The target is a pyridoxamine 5'-phosphate oxidase family protein from Segeticoccus.

Target sequence: MSTFISPQNSAVGTDHRGSLVLPQAACLQRVAAVPVGRVGFRSGGDVLILPVNHLVSGTTVVFRTEWGAKVEALSDGTPVSFEADAFDARSRTGWSVLVKGTAEWVTDDSECQELDRRAGASWLPAGMDPVWIRIRPEEITGRELGPLEPTAAPATPA

Starting nanobody, numbered sequentially along the chain: EVQLVESGGGLVQAGDSLRLSCTASGRLPEDDGMAWFRQAPGKEREFVSVIWPDADITDYADSVRGRFSISADSAKNTVYLQMNSLKPEDTAVYYCAVIDADNFLKRRNPNYYDHWGQGTQVTVSS

Predicted starting complex, target first:
């Protein structure tokens, strides 16, 4: 069992509903562990939310999508939000992560080839050329959801 | 108190490789990151690389990406920096440091690192 003394470190806390707040690095670990997230962005006065098959590459969230007008709205510098979650309805436990940042196209061919290898064969129809979009995180928040009775503070020996 | 001890520095020629090690004496949270920074004479300390082994996250400064590789052996509380294809511009004192998982977005800013080692000199001659 590891014991840590950290004068500057915030312990993992809870929010106003008692949910356990995840550290930023743990948020990315959670995001990497699920295959689908959602990208939210503004387009033409609307707010759109698109499901995406994403990966975590280094320190960013990337996803592959079809070329089209919506992809052009996600180009260079576009503010975006990305959300991923997992929830087990039986135990009523899970987590959610929100990443706020900016989107950009991945234009380096060797990087795209590496991402293609990681993602595997395209599920898109033959003849479509997918593009990769990177979300550079600027804010990361995440929470674990659990039973409504959170673990009480451990009894401290007097 | 956590103490960090670097080793593996030395004098080498351009194109050579070196492997640095940093061992923590004490206990660290499993979710902390460990990083390397470097400081060349007359320059500010600059980020080199960081790893969060528990989260399987690594990051590299652009100047070293593809040449340097960071890894960890959590059982030994040790982080390694494999430095390949060394250049004279890599000459610096290399420091090991520890960062909280909640400061991932600040990972390249030395002000967010809690504990620092004494440094080990790496000199690359042409």
């Amino acid at each position: 069992m590891s014991t840590f003394i950290s004068p500057q470190n915030s312990a993992v806390g809870t929010d106003h509903r008692g949910s356990l707040v995840l550290p930023q690095a743990a948020c990315l670990q959670r995001v990497a562990a699920v295959p689908v997230g959602r990208v939210g962005f503004r387009s033409g006065g609307d707010v759109l939310i698109l499901p995406v098959n994403h990966l975590v590459s280094g320190t960013t969230v990337v996803f592959r999508t079809e070329w089209g007008a919506k992809v052009e709205a996600l180009s260079d510098g576009t503010p975006v939000s990305f959300e991923a979650d997992a929830f087990d309805a039986r135990s009523r436990t899970g987590w959610s992560v929100l990443v706020k940042g900016t989107a950009e196209w991945v234009t380096d061919d060797s990087e795209c080839q590496e991402l293609d290898r990681r993602a595997g064969a395209s599920w898109l129809p033959a003849g479509m050329d997918p593009v990769w979009i990177r979300i550079r995180p600027e804010e990361i928040t995440g929470r674990e959801l659990g039973p409504l009775e959170p673990t009480a503070a451990p009894a401290t020996p007097a | 108190e956590v103490q960090l001890v670097e080793s593996g520095g030395g004098l080498v020629q351009a194109g050579d490789s070196l492997r640095l090690s940093c061992t923590a004496s004490g206990r660290l949270p499993e979710d902390d990151g460990m990083a390397w920074f470097r400081q060349a004479p007359g320059k500010e300390r600059e980020f080199v690389s960081v790893i969060w082994p528990d989260a399987d996250i690594t990051d590299y400064a652009d100047s070293v990406r593809g040449r340097f590789s960071i890894s960890a052996d959590s059982a030994k509380n040790t982080v390694y920096l494999q430095m390949n294809s060394l250049k004279p511009e890599d000459t610096a004192v290399y420091y090991c440091a520890v960062i909280d998982a909640d400061n991932f977005l600040k990972r390249r800013n030395p002000n967010y690192y809690d504990h620092w080692g004494q440094g080990t000199q790496v000199t690359v001659s042409s």

All structures and effects described here are computational predictions, and none has been confirmed by experiment.

## Variant 1: Leu105

Q: What follows from changing the binder's leucine 105 to glycine in CDR3?

A: The predicted effect is strongly negative, and the starting sequence remains the working design. Leu105 lies against target Gln24 and the strand from Pro137 to Ile140. Glycine has no side chain to cover that surface, which probably explains why the variant cannot be placed reliably on the target.

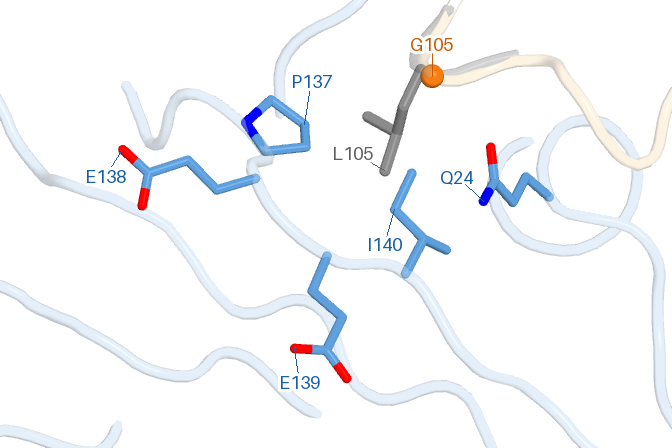
Leucine 105 (gray) to glycine (orange), laid onto the earlier pose, with target Gln24 and Pro137 to Ile140 in blue. In every panel, a dashed line is a polar contact in that particular model; only those that persist from model to model count as bonds in the text.

## Variant 2: Asp102

Q: How does the binder respond to aspartate 102 to asparagine in CDR3?

A: The predicted effect is positive, so Asn102 joins the working design. Aspartate touches target Pro23 and hydrogen-bonds with Gln24. Asparagine keeps the Pro23 contact and, in this model, meets target Ala11 and bonds to its backbone instead. The neutral amide can donate a hydrogen bond, which may help here.

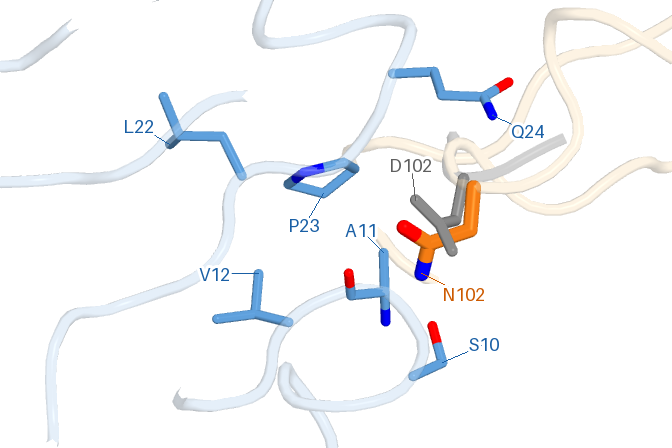
Aspartate 102 to asparagine, with target Ala11, Pro23 and Gln24.

## Variant 3: Phe104

Q: What does phenylalanine 104 to tryptophan do in the same loop?

A: This replacement has a large negative predicted effect and is dropped. Phe104 sits among target Gln24, Ala25, Leu28, Thr59 and Ile140, while tryptophan yields no dependable pose. Its double ring is probably too big for this largely nonpolar site.

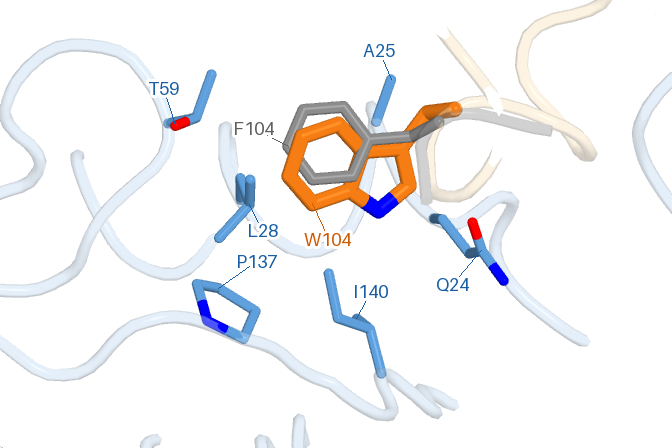
Phenylalanine 104 to tryptophan, laid onto the earlier pose, with target Ala25, Leu28, Thr59 and Ile140.

## Variant 4: Asp59

Q: In the binder's CDR2, what comes of aspartate 59 to leucine?

A: The predicted effect is strongly negative, and Asp59 stays. Aspartate rests against target Thr59, but with leucine the complex is no longer modelled with confidence. A small polar group may suit the threonine's surroundings better than a bulkier hydrocarbon.

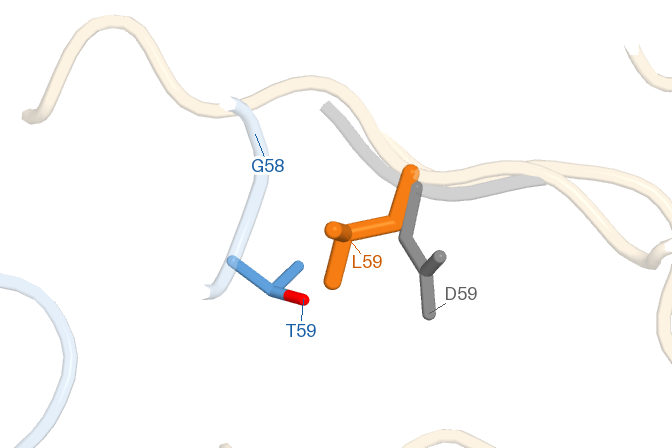
Aspartate 59 to leucine, laid onto the earlier pose, with target Gly58 and Thr59.

## Variant 5: Ala101

Q: How does alanine 101 to valine in CDR3 fare?

A: With a strongly negative predicted effect, it is set aside. Ala101 touches target Pro23, and its backbone hydrogen-bonds to the backbones of Gln24 and Ala25. The valine variant has no reliable placement, perhaps because a branched side chain prevents the close approach these bonds need.

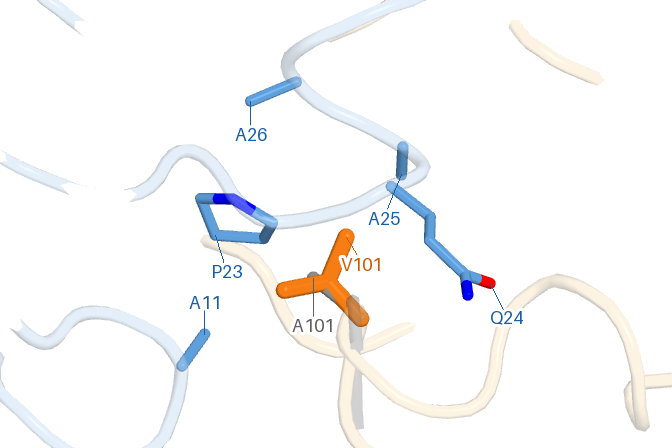
Alanine 101 to valine, laid onto the earlier pose, with target Pro23, Gln24 and Ala25.

## Variant 6: Phe104

Q: What is the effect of phenylalanine 104 to leucine in CDR3?

A: It is predicted to be positive, and Leu104 is carried forward. Leucine keeps the backbone hydrogen bond to target Gln24 and the contacts with Gln24, Ala25, Leu28 and Thr59, but no longer reaches Ile140. A smaller hydrophobic side chain may fit more comfortably, even though it touches less of the target.

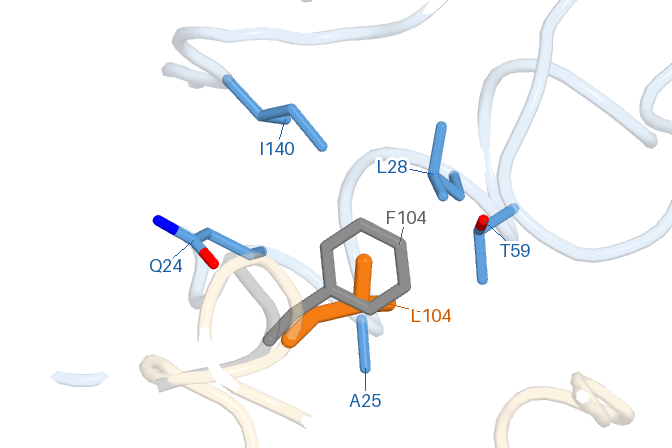
Phenylalanine 104 to leucine, with target Gln24, Ala25, Leu28, Thr59 and Ile140.

## Variant 7: Asn103

Q: What happens with asparagine 103 to serine, next door in CDR3?

A: The predicted effect is neutral, and the working design keeps Asn103. Either residue only grazes target Gln24, so exchanging these polar side chains seems to matter little.

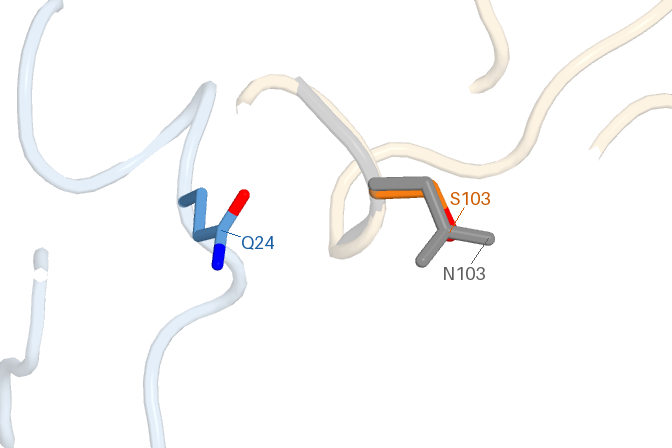
Asparagine 103 to serine, with target Gln24.

## Variant 8: Asp54

Q: How does aspartate 54 to isoleucine in CDR2 affect the design?

A: A positive predicted effect brings Ile54 into the working design. Both residues hydrogen-bond to target Gln29 through their backbone, so the contacts do not explain the gain. Removing a negative charge near the interface is one possible cause.

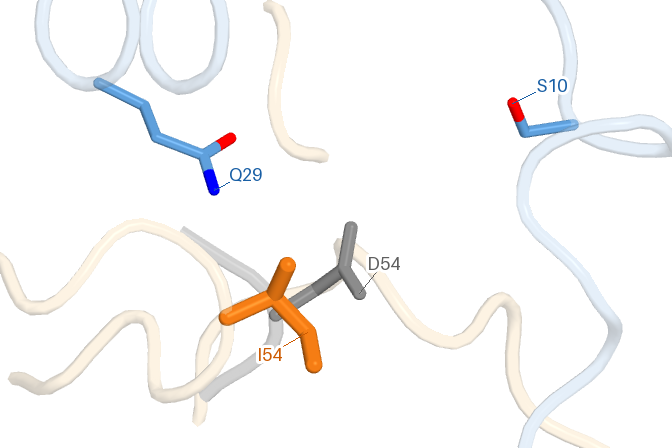
Aspartate 54 to isoleucine, with target Ser10 and Gln29.

## Variant 9: Trp52

Q: What results from tryptophan 52 to phenylalanine in CDR2?

A: The predicted effect is strongly negative, so Trp52 remains. Both rings contact target Ala25, but the variant loses a hydrogen bond that binder Asn102 makes to the target's Gln24 backbone in the current working design. The larger ring may help hold CDR3 in position.

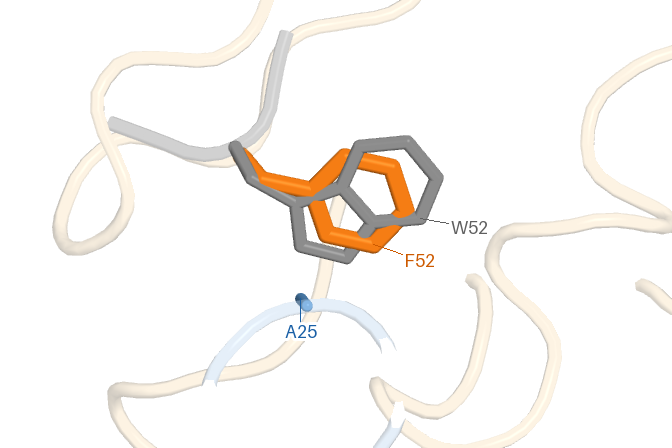
Tryptophan 52 to phenylalanine, with target Ala25.

## Variant 10: Leu28

Q: What does the binder's leucine 28 to aspartate do in CDR1?

A: Its predicted effect is negative, and leucine is retained. Neither residue has a lasting contact with the target, yet the binder's pose moves. Direct contacts offer no explanation, although the new charge might alter how the binder's loops settle.

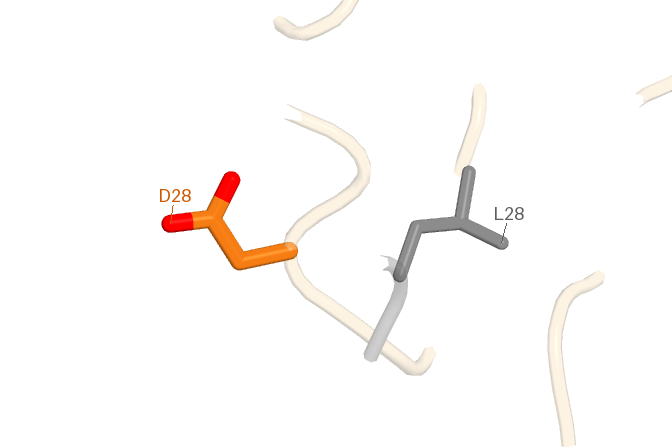
Leucine 28 to aspartate, with the old binder laid onto the new pose and no target residue near enough to draw.

## Variant 11: Arg108

Q: How does the design respond to arginine 108 to threonine in CDR3?

A: The predicted effect is positive, and the working design takes on Thr108. Neither side chain touches the target consistently, but a hydrogen bond appears between binder Asp59 and target Thr59. The benefit may therefore be indirect, with the loss of a long, charged side chain letting other residues adjust.

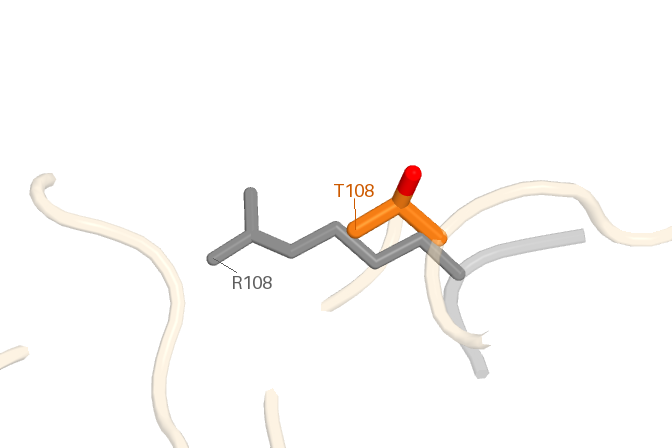
Arginine 108 to threonine, with no target residue near enough to draw.

## Variant 12: Ala55

Q: What comes of alanine 55 to threonine in CDR2?

A: The replacement has a large negative predicted effect and is not kept. Threonine touches target Ala25 and Gln29 just as alanine does, but other contacts disappear. Binder Ile54 loses its backbone bond to Gln29, binder Ile57 leaves Ala25, and binder Asp59 loses its bond to target Thr59. The added bulk probably nudges CDR2 away.

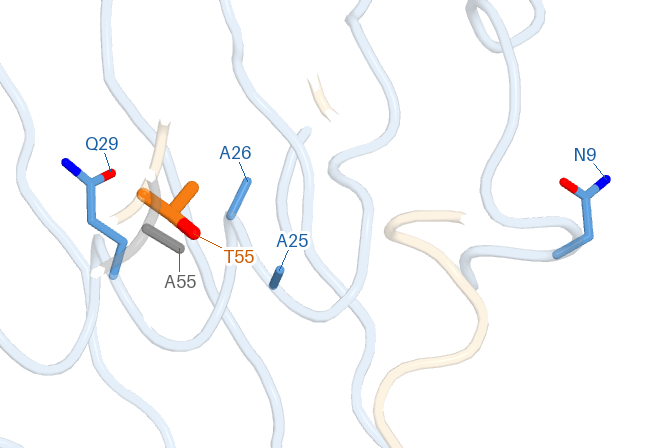
Alanine 55 to threonine, with target Asn9, Ala25, Ala26 and Gln29.

## Variant 13: Leu104

Q: How does leucine 104 to tyrosine in CDR3 fare?

A: The predicted effect is strongly negative, leaving Leu104 in place. Leucine nestles against target Gln24, Ala25, Leu28 and Thr59, whereas tyrosine gives no trustworthy pose. Together with the tryptophan and phenylalanine results, this suggests limited room, and burying a hydroxyl may add to the cost.

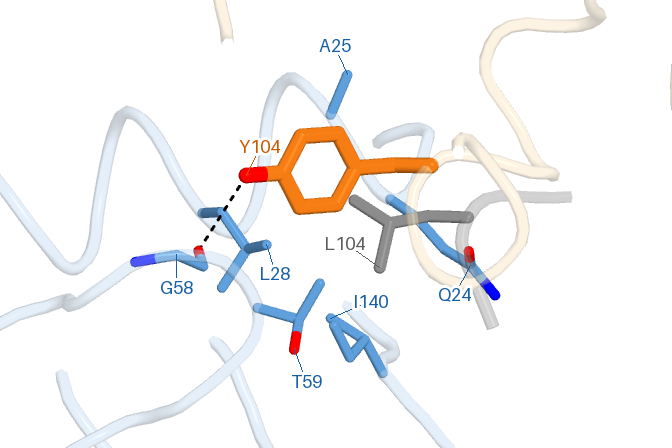
Leucine 104 to tyrosine, with target Gln24, Ala25, Leu28, Thr59 and Ile140.

## Variant 14: Ile57

Q: What follows from isoleucine 57 to tyrosine in CDR2?

A: A strongly negative predicted effect means that Ile57 stays. Isoleucine contacts target Ala25 and Leu28, while tyrosine meets Leu28 and Gly58 in a shifted pose. Target Thr59 gains a contact with binder Leu105, but loses its contact with Asp59 and its hydrogen bonds to Asp59 and Arg107. The long ring appears to lever the binder out of position.

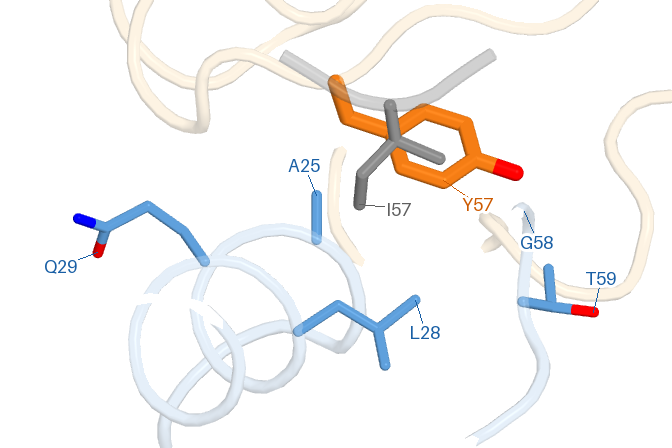
Isoleucine 57 to tyrosine, with target Ala25, Leu28, Gly58 and Thr59.

## Variant 15: Asn102

Q: What does asparagine 102 to aspartate do, restoring the original CDR3 residue?

A: The predicted effect is about neutral, so Asn102 is retained. Both residues now touch target Pro23 and make the same hydrogen bonds with Gln24, and aspartate also reaches Val12. Asparagine's earlier bond to target Ala11 is absent here, so its advantage may depend on the rest of the binder.

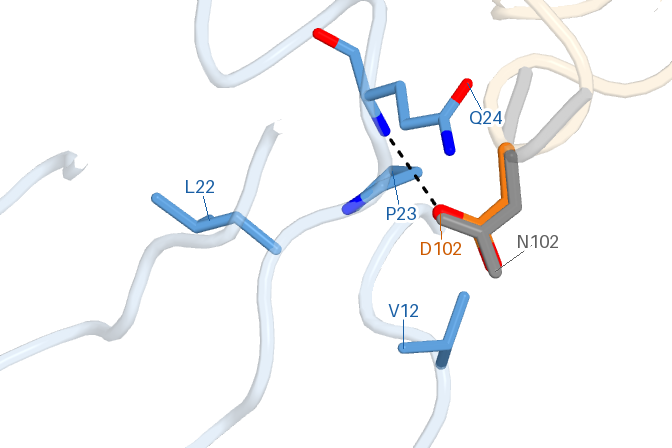
Asparagine 102 to aspartate, with target Val12, Leu22, Pro23 and Gln24.

## The final design

The best design is variant 11, which combines aspartate 54 to isoleucine, aspartate 102 to asparagine, phenylalanine 104 to leucine and arginine 108 to threonine. Relative to the start, their joint predicted effect is strongly positive, and the interface is modelled with confidence.

Final sequence: EVQLVESGGGLVQAGDSLRLSCTASGRLPEDDGMAWFRQAPGKEREFVSVIWPIADITDYADSVRGRFSISADSAKNTVYLQMNSLKPEDTAVYYCAVIDANNLLKRTNPNYYDHWGQGTQVTVSS

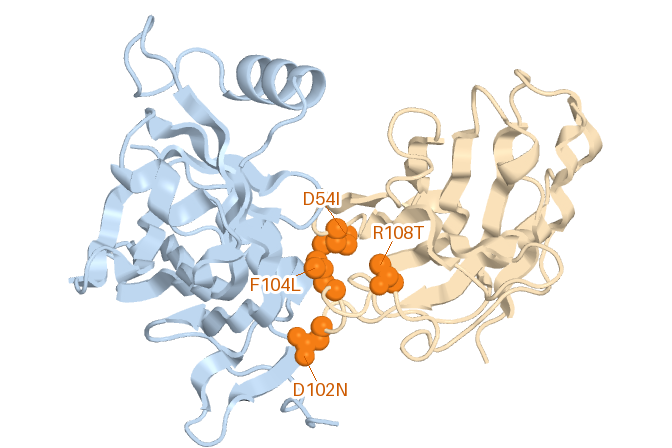
The whole final complex, with the target pale blue, the binder pale orange and the side chains that differ from the start as orange spheres.

## What this target wants from a binder

The predictions favor a binder that fits closely against the target helix bearing Gln24, Ala25, Leu28 and Gln29, while also reaching Thr59 and the strand from Pro137 to Ile140. In the binder's CDR3, they favor a small alanine at 101 for backbone hydrogen bonding, leucine over an aromatic ring at 104, and leucine at 105 to cover the strand. Position 102 accepts asparagine or aspartate in the final setting, and 103 tolerates serine.

In CDR2, they favor the large ring of Trp52, a small Ala55, the aliphatic Ile57 and a polar Asp59, which joins CDR3's Arg107 in bonding to target Thr59. Binder Ile54 and Thr108 are also preferred, although neither makes a new target contact of its own.

The changes to avoid, according to these predictions, are added bulk at binder positions 55, 57, 101 and 104, smaller side chains at 52 and 105, leucine at 59 and aspartate at 28. Most of these preferences rest on a single replacement, and position 104 is the best supported.